# Reading the interface between a nanobody and prefoldin subunit alpha

The target is the alpha subunit of archaeal prefoldin, a chaperone that captures unfolded proteins.

Target sequence: MSSQESGESLEEAVQNLQYMQQVYQNQYTTISREINAVMDYINELNAAKTSMEKFERIKNSNILSPIGSSIFISAKATEEAKVLVGVGGGYLIEKEIAKAIEYLSSRIEMHTKNMQELMKARSKAEDAMFEISTKLDKILKQA

The site lies on helices. It runs from a largely nonpolar patch around the target's Met39, Ile42, Met115 and Met119, through a charged stretch containing Arg122, Glu126 and Asp127, to the ring of Phe130.

The binder is a nanobody, a single antibody domain whose framework carries the loops CDR1, CDR2 and CDR3. Residues are numbered sequentially along each chain, without an antibody numbering scheme.

Starting nanobody: DVQLQASGGGSVQAGGSLRLSCVASQNLLTMISTGWYRQVPGSQRERVALIEGQYKIYAGSVEGRFTISRDNAKNSIYLQMNNLKPEDSAVYYCRAGKGTNYWGQGTQVTVSS

Each variant is made from, and compared with, the best design so far, called the template. All structures and outcomes here are computed, so they are plausible expectations that no measurement has checked.

## N101D

What happens when the binder's Asn101, in CDR3, becomes aspartate?

Prediction: Binding is weaker. Asn101 only grazes the target's Phe130, and with aspartate the nanobody cannot be placed reliably. The two side chains are similar in size, so the likely trouble is a negative charge near an aromatic ring and the target's acidic Glu126. The template keeps Asn101.

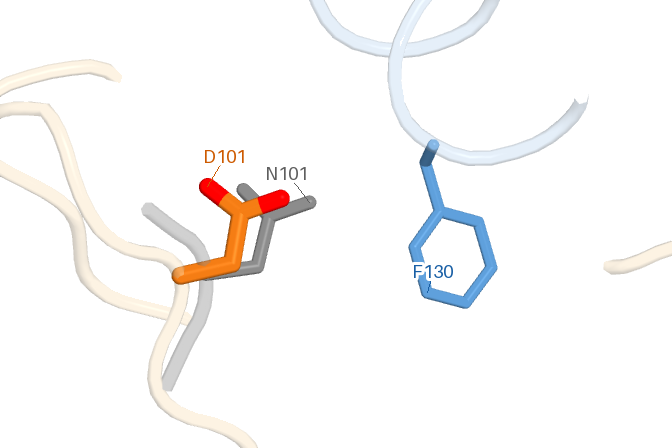
N101D is laid onto the template's pose near target Phe130, with the old side chain in gray, the new one in orange and the target in blue. These views use one predicted model apiece and draw its polar contacts as dashes; only those that persist from model to model count as bonds in the text.

## K56Y

How does tyrosine fare in place of Lys56, in the binder's CDR2?

Prediction: The variant is expected to bind more weakly, and Lys56 stays. The lysine makes a backbone hydrogen bond to the target's Gln116, while the variant has no dependable pose. Tyrosine offers the same backbone groups, so this contact does not explain the loss.

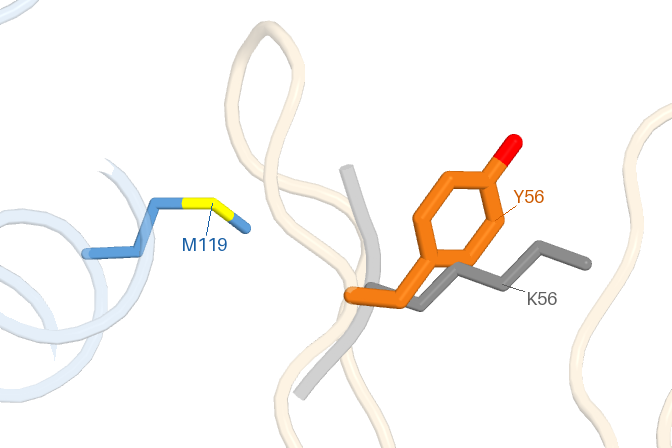
K56Y is overlaid on the template's pose beside target Met119.

## I57K

What if the next CDR2 residue, Ile57, becomes lysine?

Prediction: Computed binding weakens. Ile57 rests against the target's Gln116, Met119 and Lys120, and no convincing arrangement emerges with lysine. A branched hydrocarbon probably suits the methionine better, and a positive charge may be repelled by Lys120. The replacement is dropped.

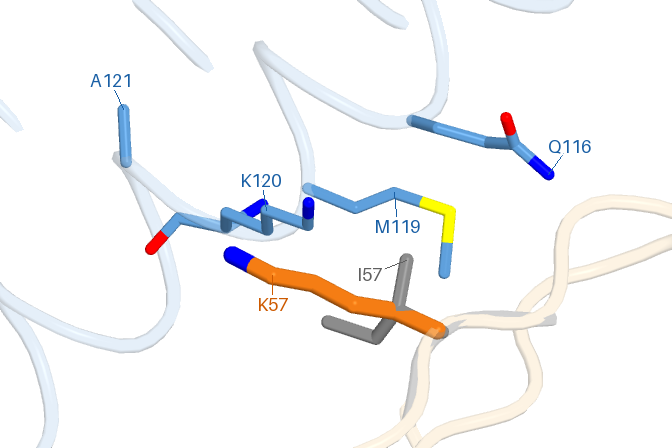
I57K is set onto the template's pose among target Gln116, Met119 and Lys120.

## I32R

In CDR1, what does arginine do in place of the binder's Ile32?

Prediction: Binding is stronger, and I32R enters the template. Isoleucine lies against the target's Tyr28 and Arg122, whereas arginine forms a hydrogen bond with the target's Asn36. It also brings a positive charge close to Arg122, which would normally be unfavorable. A long polar side chain may suit this spot well enough to offset that cost.

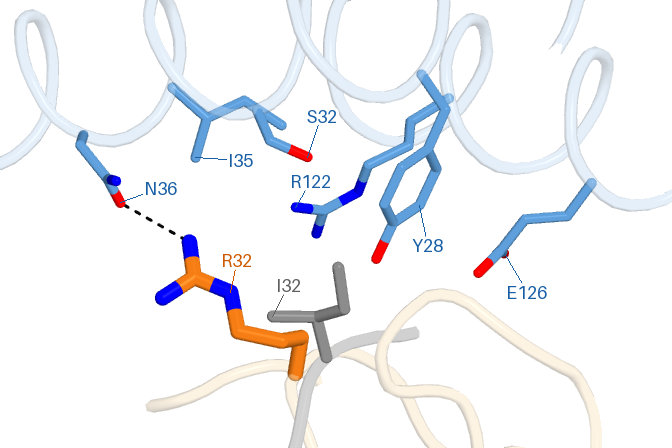
I32R is shown with target Tyr28, Asn36 and Arg122.

## E52W

How does the nanobody respond when Glu52, in CDR2, becomes tryptophan?

Prediction: Modelled binding is far weaker. Glu52 forms a salt bridge, a close pairing of opposite charges, with the target's Arg122. With tryptophan the position of the nanobody is uncertain, plausibly because a bulky neutral ring system cannot replace that pairing. Glu52 is retained.

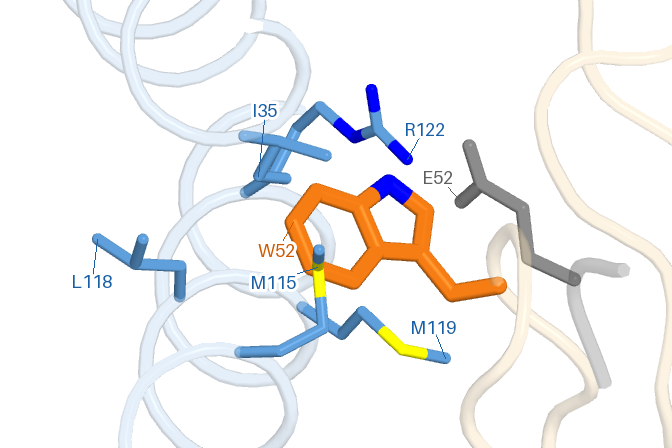
E52W is superimposed on the template's pose near target Met115, Met119 and Arg122.

## N101I

What follows if the binder's Asn101 becomes isoleucine?

Prediction: The replacement strengthens predicted binding and is carried forward. Where asparagine just brushes the target's Glu126 and Phe130, isoleucine settles against both. Its hydrocarbon branches are probably a better match for the phenyl ring and the carbon stem of the glutamate than either asparagine or aspartate.

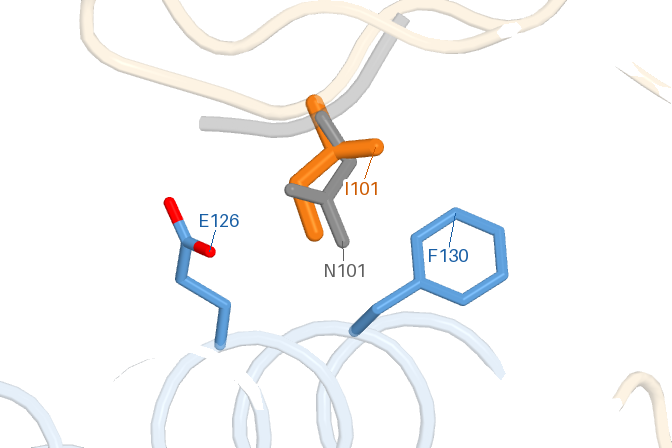
N101I appears beside target Glu126 and Phe130.

## Y55R

What comes of replacing the binder's Tyr55, in CDR2, with arginine?

Prediction: Much weaker binding is expected. Tyr55 nestles among the target's Met39, Ile42, Thr112, Met115 and Met119, while the arginine variant finds no reliable placement. A charged group is costly to withdraw from water, and this mostly oily patch presumably offers little in return. The template is unchanged.

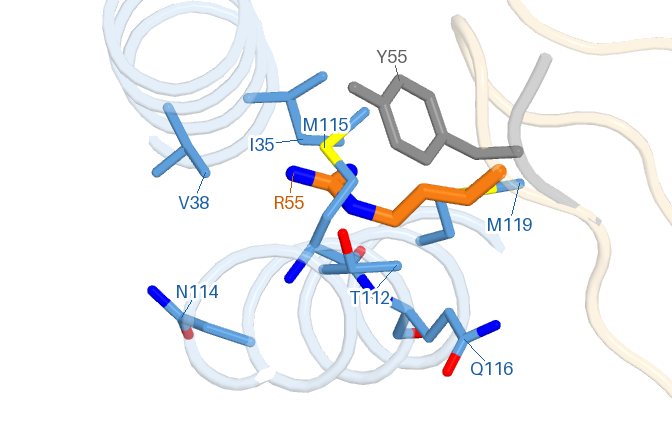
Y55R is laid onto the template's pose near target Thr112, Met115 and Met119.

## I101Y

How does tyrosine compare with isoleucine at binder position 101?

Prediction: Computed binding becomes far weaker, so Ile101 remains. Isoleucine presses against the target's Glu126 and Phe130, but the tyrosine variant's pose is too uncertain to assign contacts. Although aromatic rings often pair well, this one may be too large for the space, or its hydroxyl poorly accommodated.

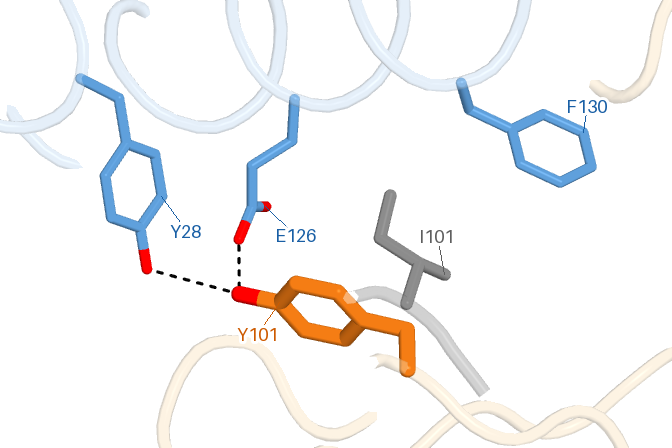
I101Y is drawn with target Tyr28, Glu126 and Phe130.

## R32E

What if the charge at binder position 32 is reversed, from arginine to glutamate?

Prediction: Binding is stronger, and this variant becomes the template. In the outgoing template, Arg32 sits near the target's like-charged Arg122 and no longer shows its bond to Asn36. Glu32 lies against Arg122, forms a salt bridge with it and hydrogen bonds to the target's Tyr28. The binder's Gly99 also gains a backbone hydrogen bond to Tyr28.

Glutamate has a like-charged neighbor of its own, the target's Glu126, but the new attractions seem to outweigh it. Both charges have now improved on isoleucine, suggesting that polar reach matters here and that the negative charge is better matched.

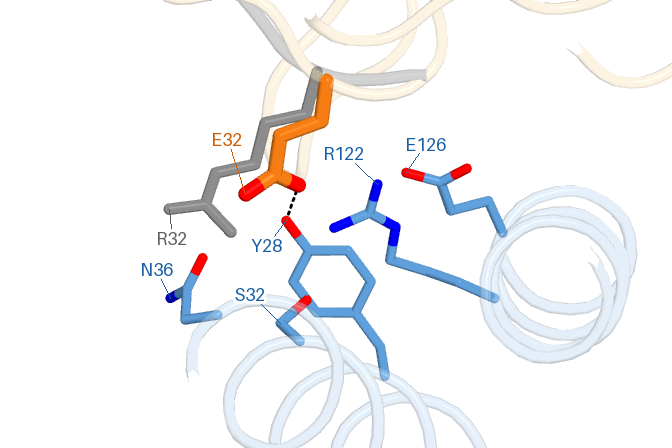
R32E is shown among target Tyr28, Arg122 and Glu126.

## I101P

What does proline do in place of the binder's Ile101?

Prediction: Modelled binding weakens, and proline is not kept. In this template Ile101 leans on the target's Glu126. Pro101 meets the target's Phe130 instead, and the binder's Gly99 gains a backbone hydrogen bond to Glu126. That exchange does not clearly explain the loss, though proline's ring may constrain CDR3 unfavorably.

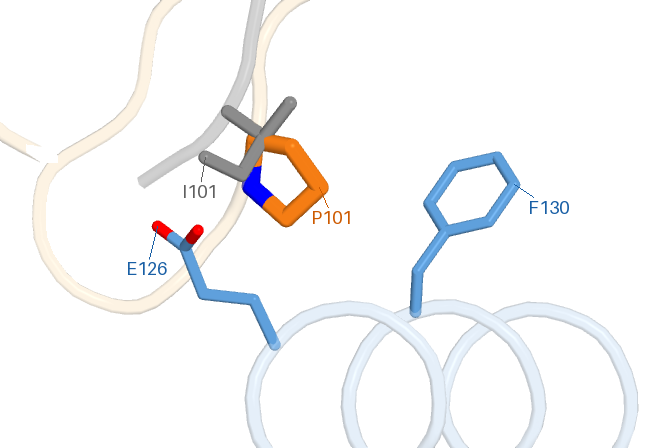
I101P is pictured next to target Glu126 and Phe130.

## E52P

And how does proline fare in CDR2, replacing the binder's Glu52?

Prediction: The variant is computed to bind much more weakly. Proline cannot make the glutamate's salt bridge to the target's Arg122, and no trustworthy pose remains. It may also distort the loop, but the missing charge is what it shares with tryptophan. The template keeps Glu52.

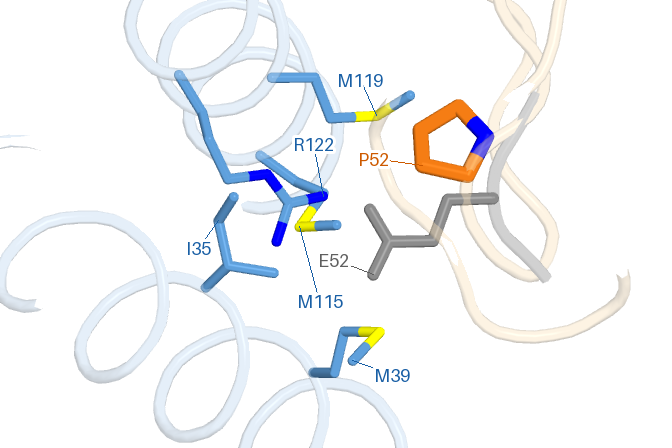
E52P is overlaid on the template's pose near target Met115, Met119 and Arg122.

## E52Y

What happens with tyrosine at that same binder position?

Prediction: Binding is again far weaker, and Glu52 stays. The salt bridge to the target's Arg122 is no longer possible, and the complex is poorly defined. Neutral side chains of very different shapes have given the same outcome, which points to the charge pair as the probable reason.

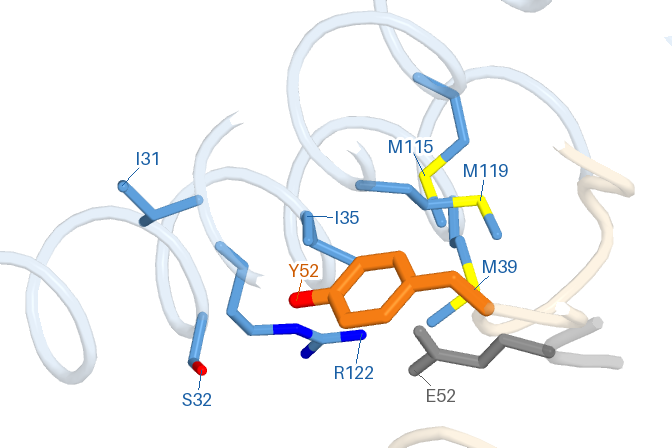
E52Y is placed on the template's pose near target Ile35, Met119 and Arg122.

## G97S

What changes when the binder's Gly97, in CDR3, becomes serine?

Prediction: Expected binding grows stronger, and G97S joins the template. Glycine has no consistent contact with the target, whereas serine hydrogen bonds to its Glu126. The binder's Gly99 also gains a backbone hydrogen bond to Glu126, and Ile101 comes back against the target's Phe130. A small hydroxyl suits a carboxylate partner, and it may help seat the surrounding loop.

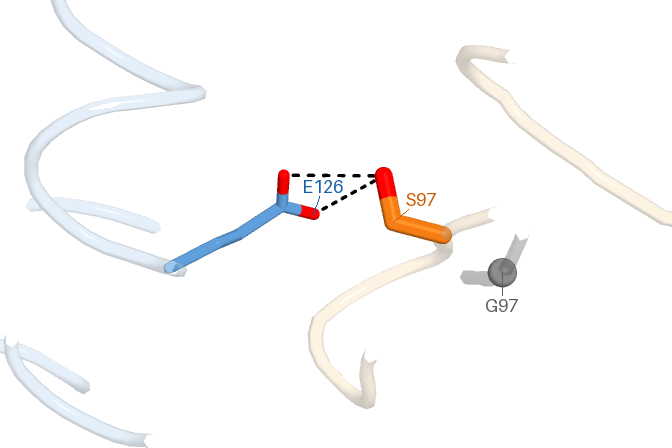
G97S is shown beside target Glu126.

## Y55T

How does the smaller threonine compare with the binder's Tyr55?

Prediction: Binding is about the same, so the template keeps tyrosine. Threonine gives up the target's Met39, Ile42 and Thr112, retains Met115 and Met119, and adds Gln116. Meanwhile the binder's Glu52 comes to rest against Met115. These new contacts may compensate for the lost ring.

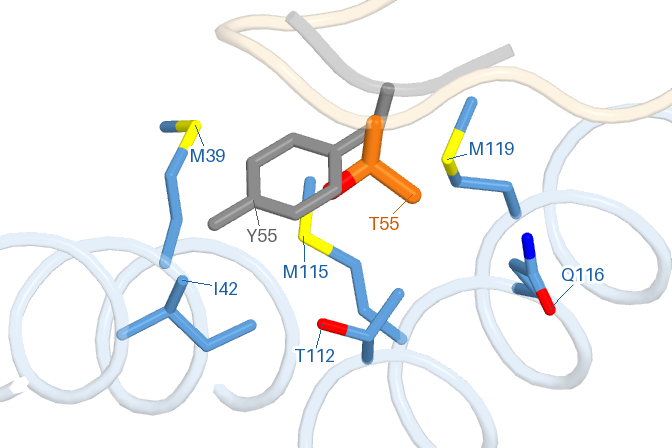
Y55T appears with target Met39, Ile42, Thr112, Met115, Gln116 and Met119.

## G99Y

What if the binder's Gly99, in CDR3, becomes tyrosine?

Prediction: Far weaker binding is computed, and the replacement is set aside. Gly99 makes backbone hydrogen bonds to the target's Tyr28 and Glu126, while the variant cannot be positioned with any certainty. Glycine permits close approaches and unusual backbone angles, either of which a large side chain could prevent.

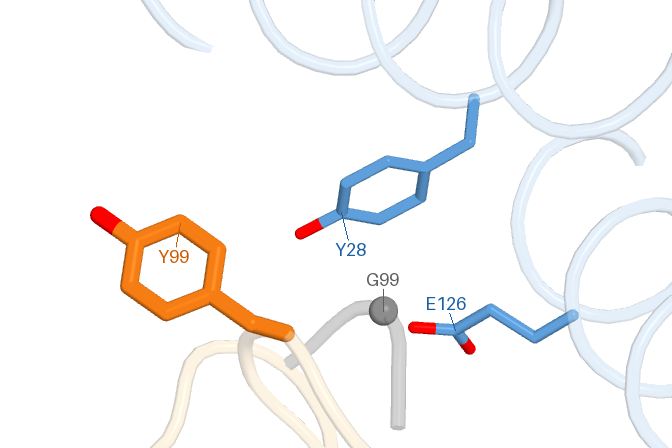
G99Y is laid onto the template's pose beside target Tyr28 and Glu126.

## Y55F

What follows when the binder's Tyr55 loses its hydroxyl and becomes phenylalanine?

Prediction: Modelled binding is essentially unchanged, and Tyr55 stays. Phenylalanine touches the same target residues: Met39, Ile42, Thr112, Met115 and Met119. Taken with threonine and arginine, this suggests that uncharged packing matters more here than the hydroxyl or the ring itself.

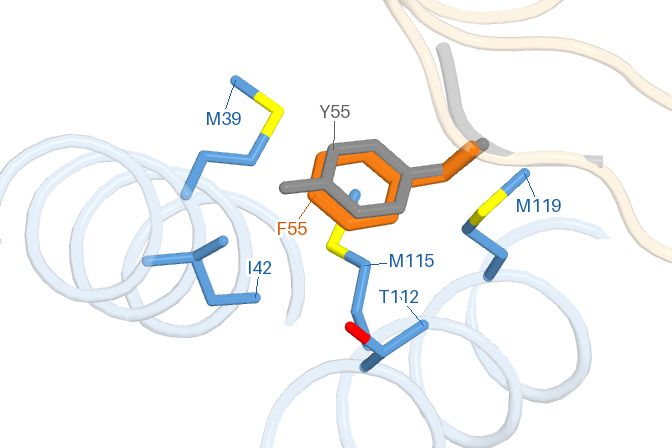
Y55F is drawn among target Met39, Ile42, Thr112, Met115 and Met119.

## The resulting design

The best design carries I32E, reached by way of arginine, together with G97S and N101I. Its predicted binding is far stronger than that of the starting nanobody, and its interface is modelled with confidence.

Final nanobody: DVQLQASGGGSVQAGGSLRLSCVASQNLLTMESTGWYRQVPGSQRERVALIEGQYKIYAGSVEGRFTISRDNAKNSIYLQMNNLKPEDSAVYYCRASKGTIYWGQGTQVTVSS

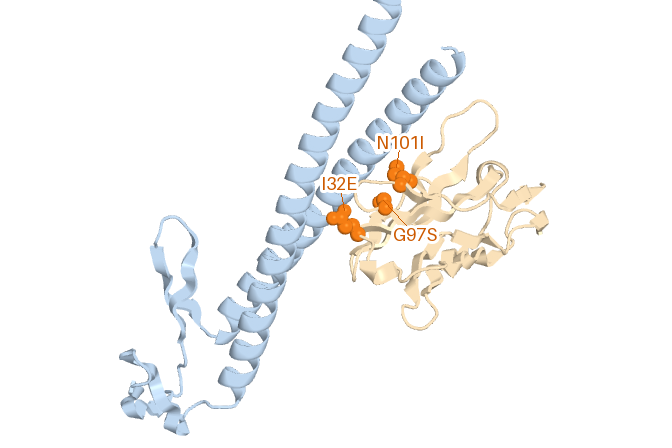
The whole final complex shows the target in pale blue and the binder in pale orange, with the side chains changed by I32E, G97S and N101I as orange spheres.

## What does this target want from a binder?

The predictions favor acidic partners for the target's Arg122, supplied by the binder's Glu32 and Glu52. Around the target's methionine patch they favor uncharged packing: tyrosine, phenylalanine or threonine at binder position 55, and isoleucine at 57.

In CDR3, they favor a small hydrogen bond donor at 97 for the target's Glu126, glycine at 99, and a branched nonpolar side chain at 101 beside the target's Phe130. The binder's Arg95 forms salt bridges with the target's Glu126 and Asp127, and framework residues Tyr37, Gln44, Arg47 and Trp103 extend the interface, although no variant tests their contribution.

The predictions argue most strongly against replacing the binder's Glu52 with an aromatic residue or proline, placing arginine at 55, or putting tyrosine at 99 or 101. They also disfavor tyrosine in place of Lys56, lysine at 57, and aspartate or proline at 101.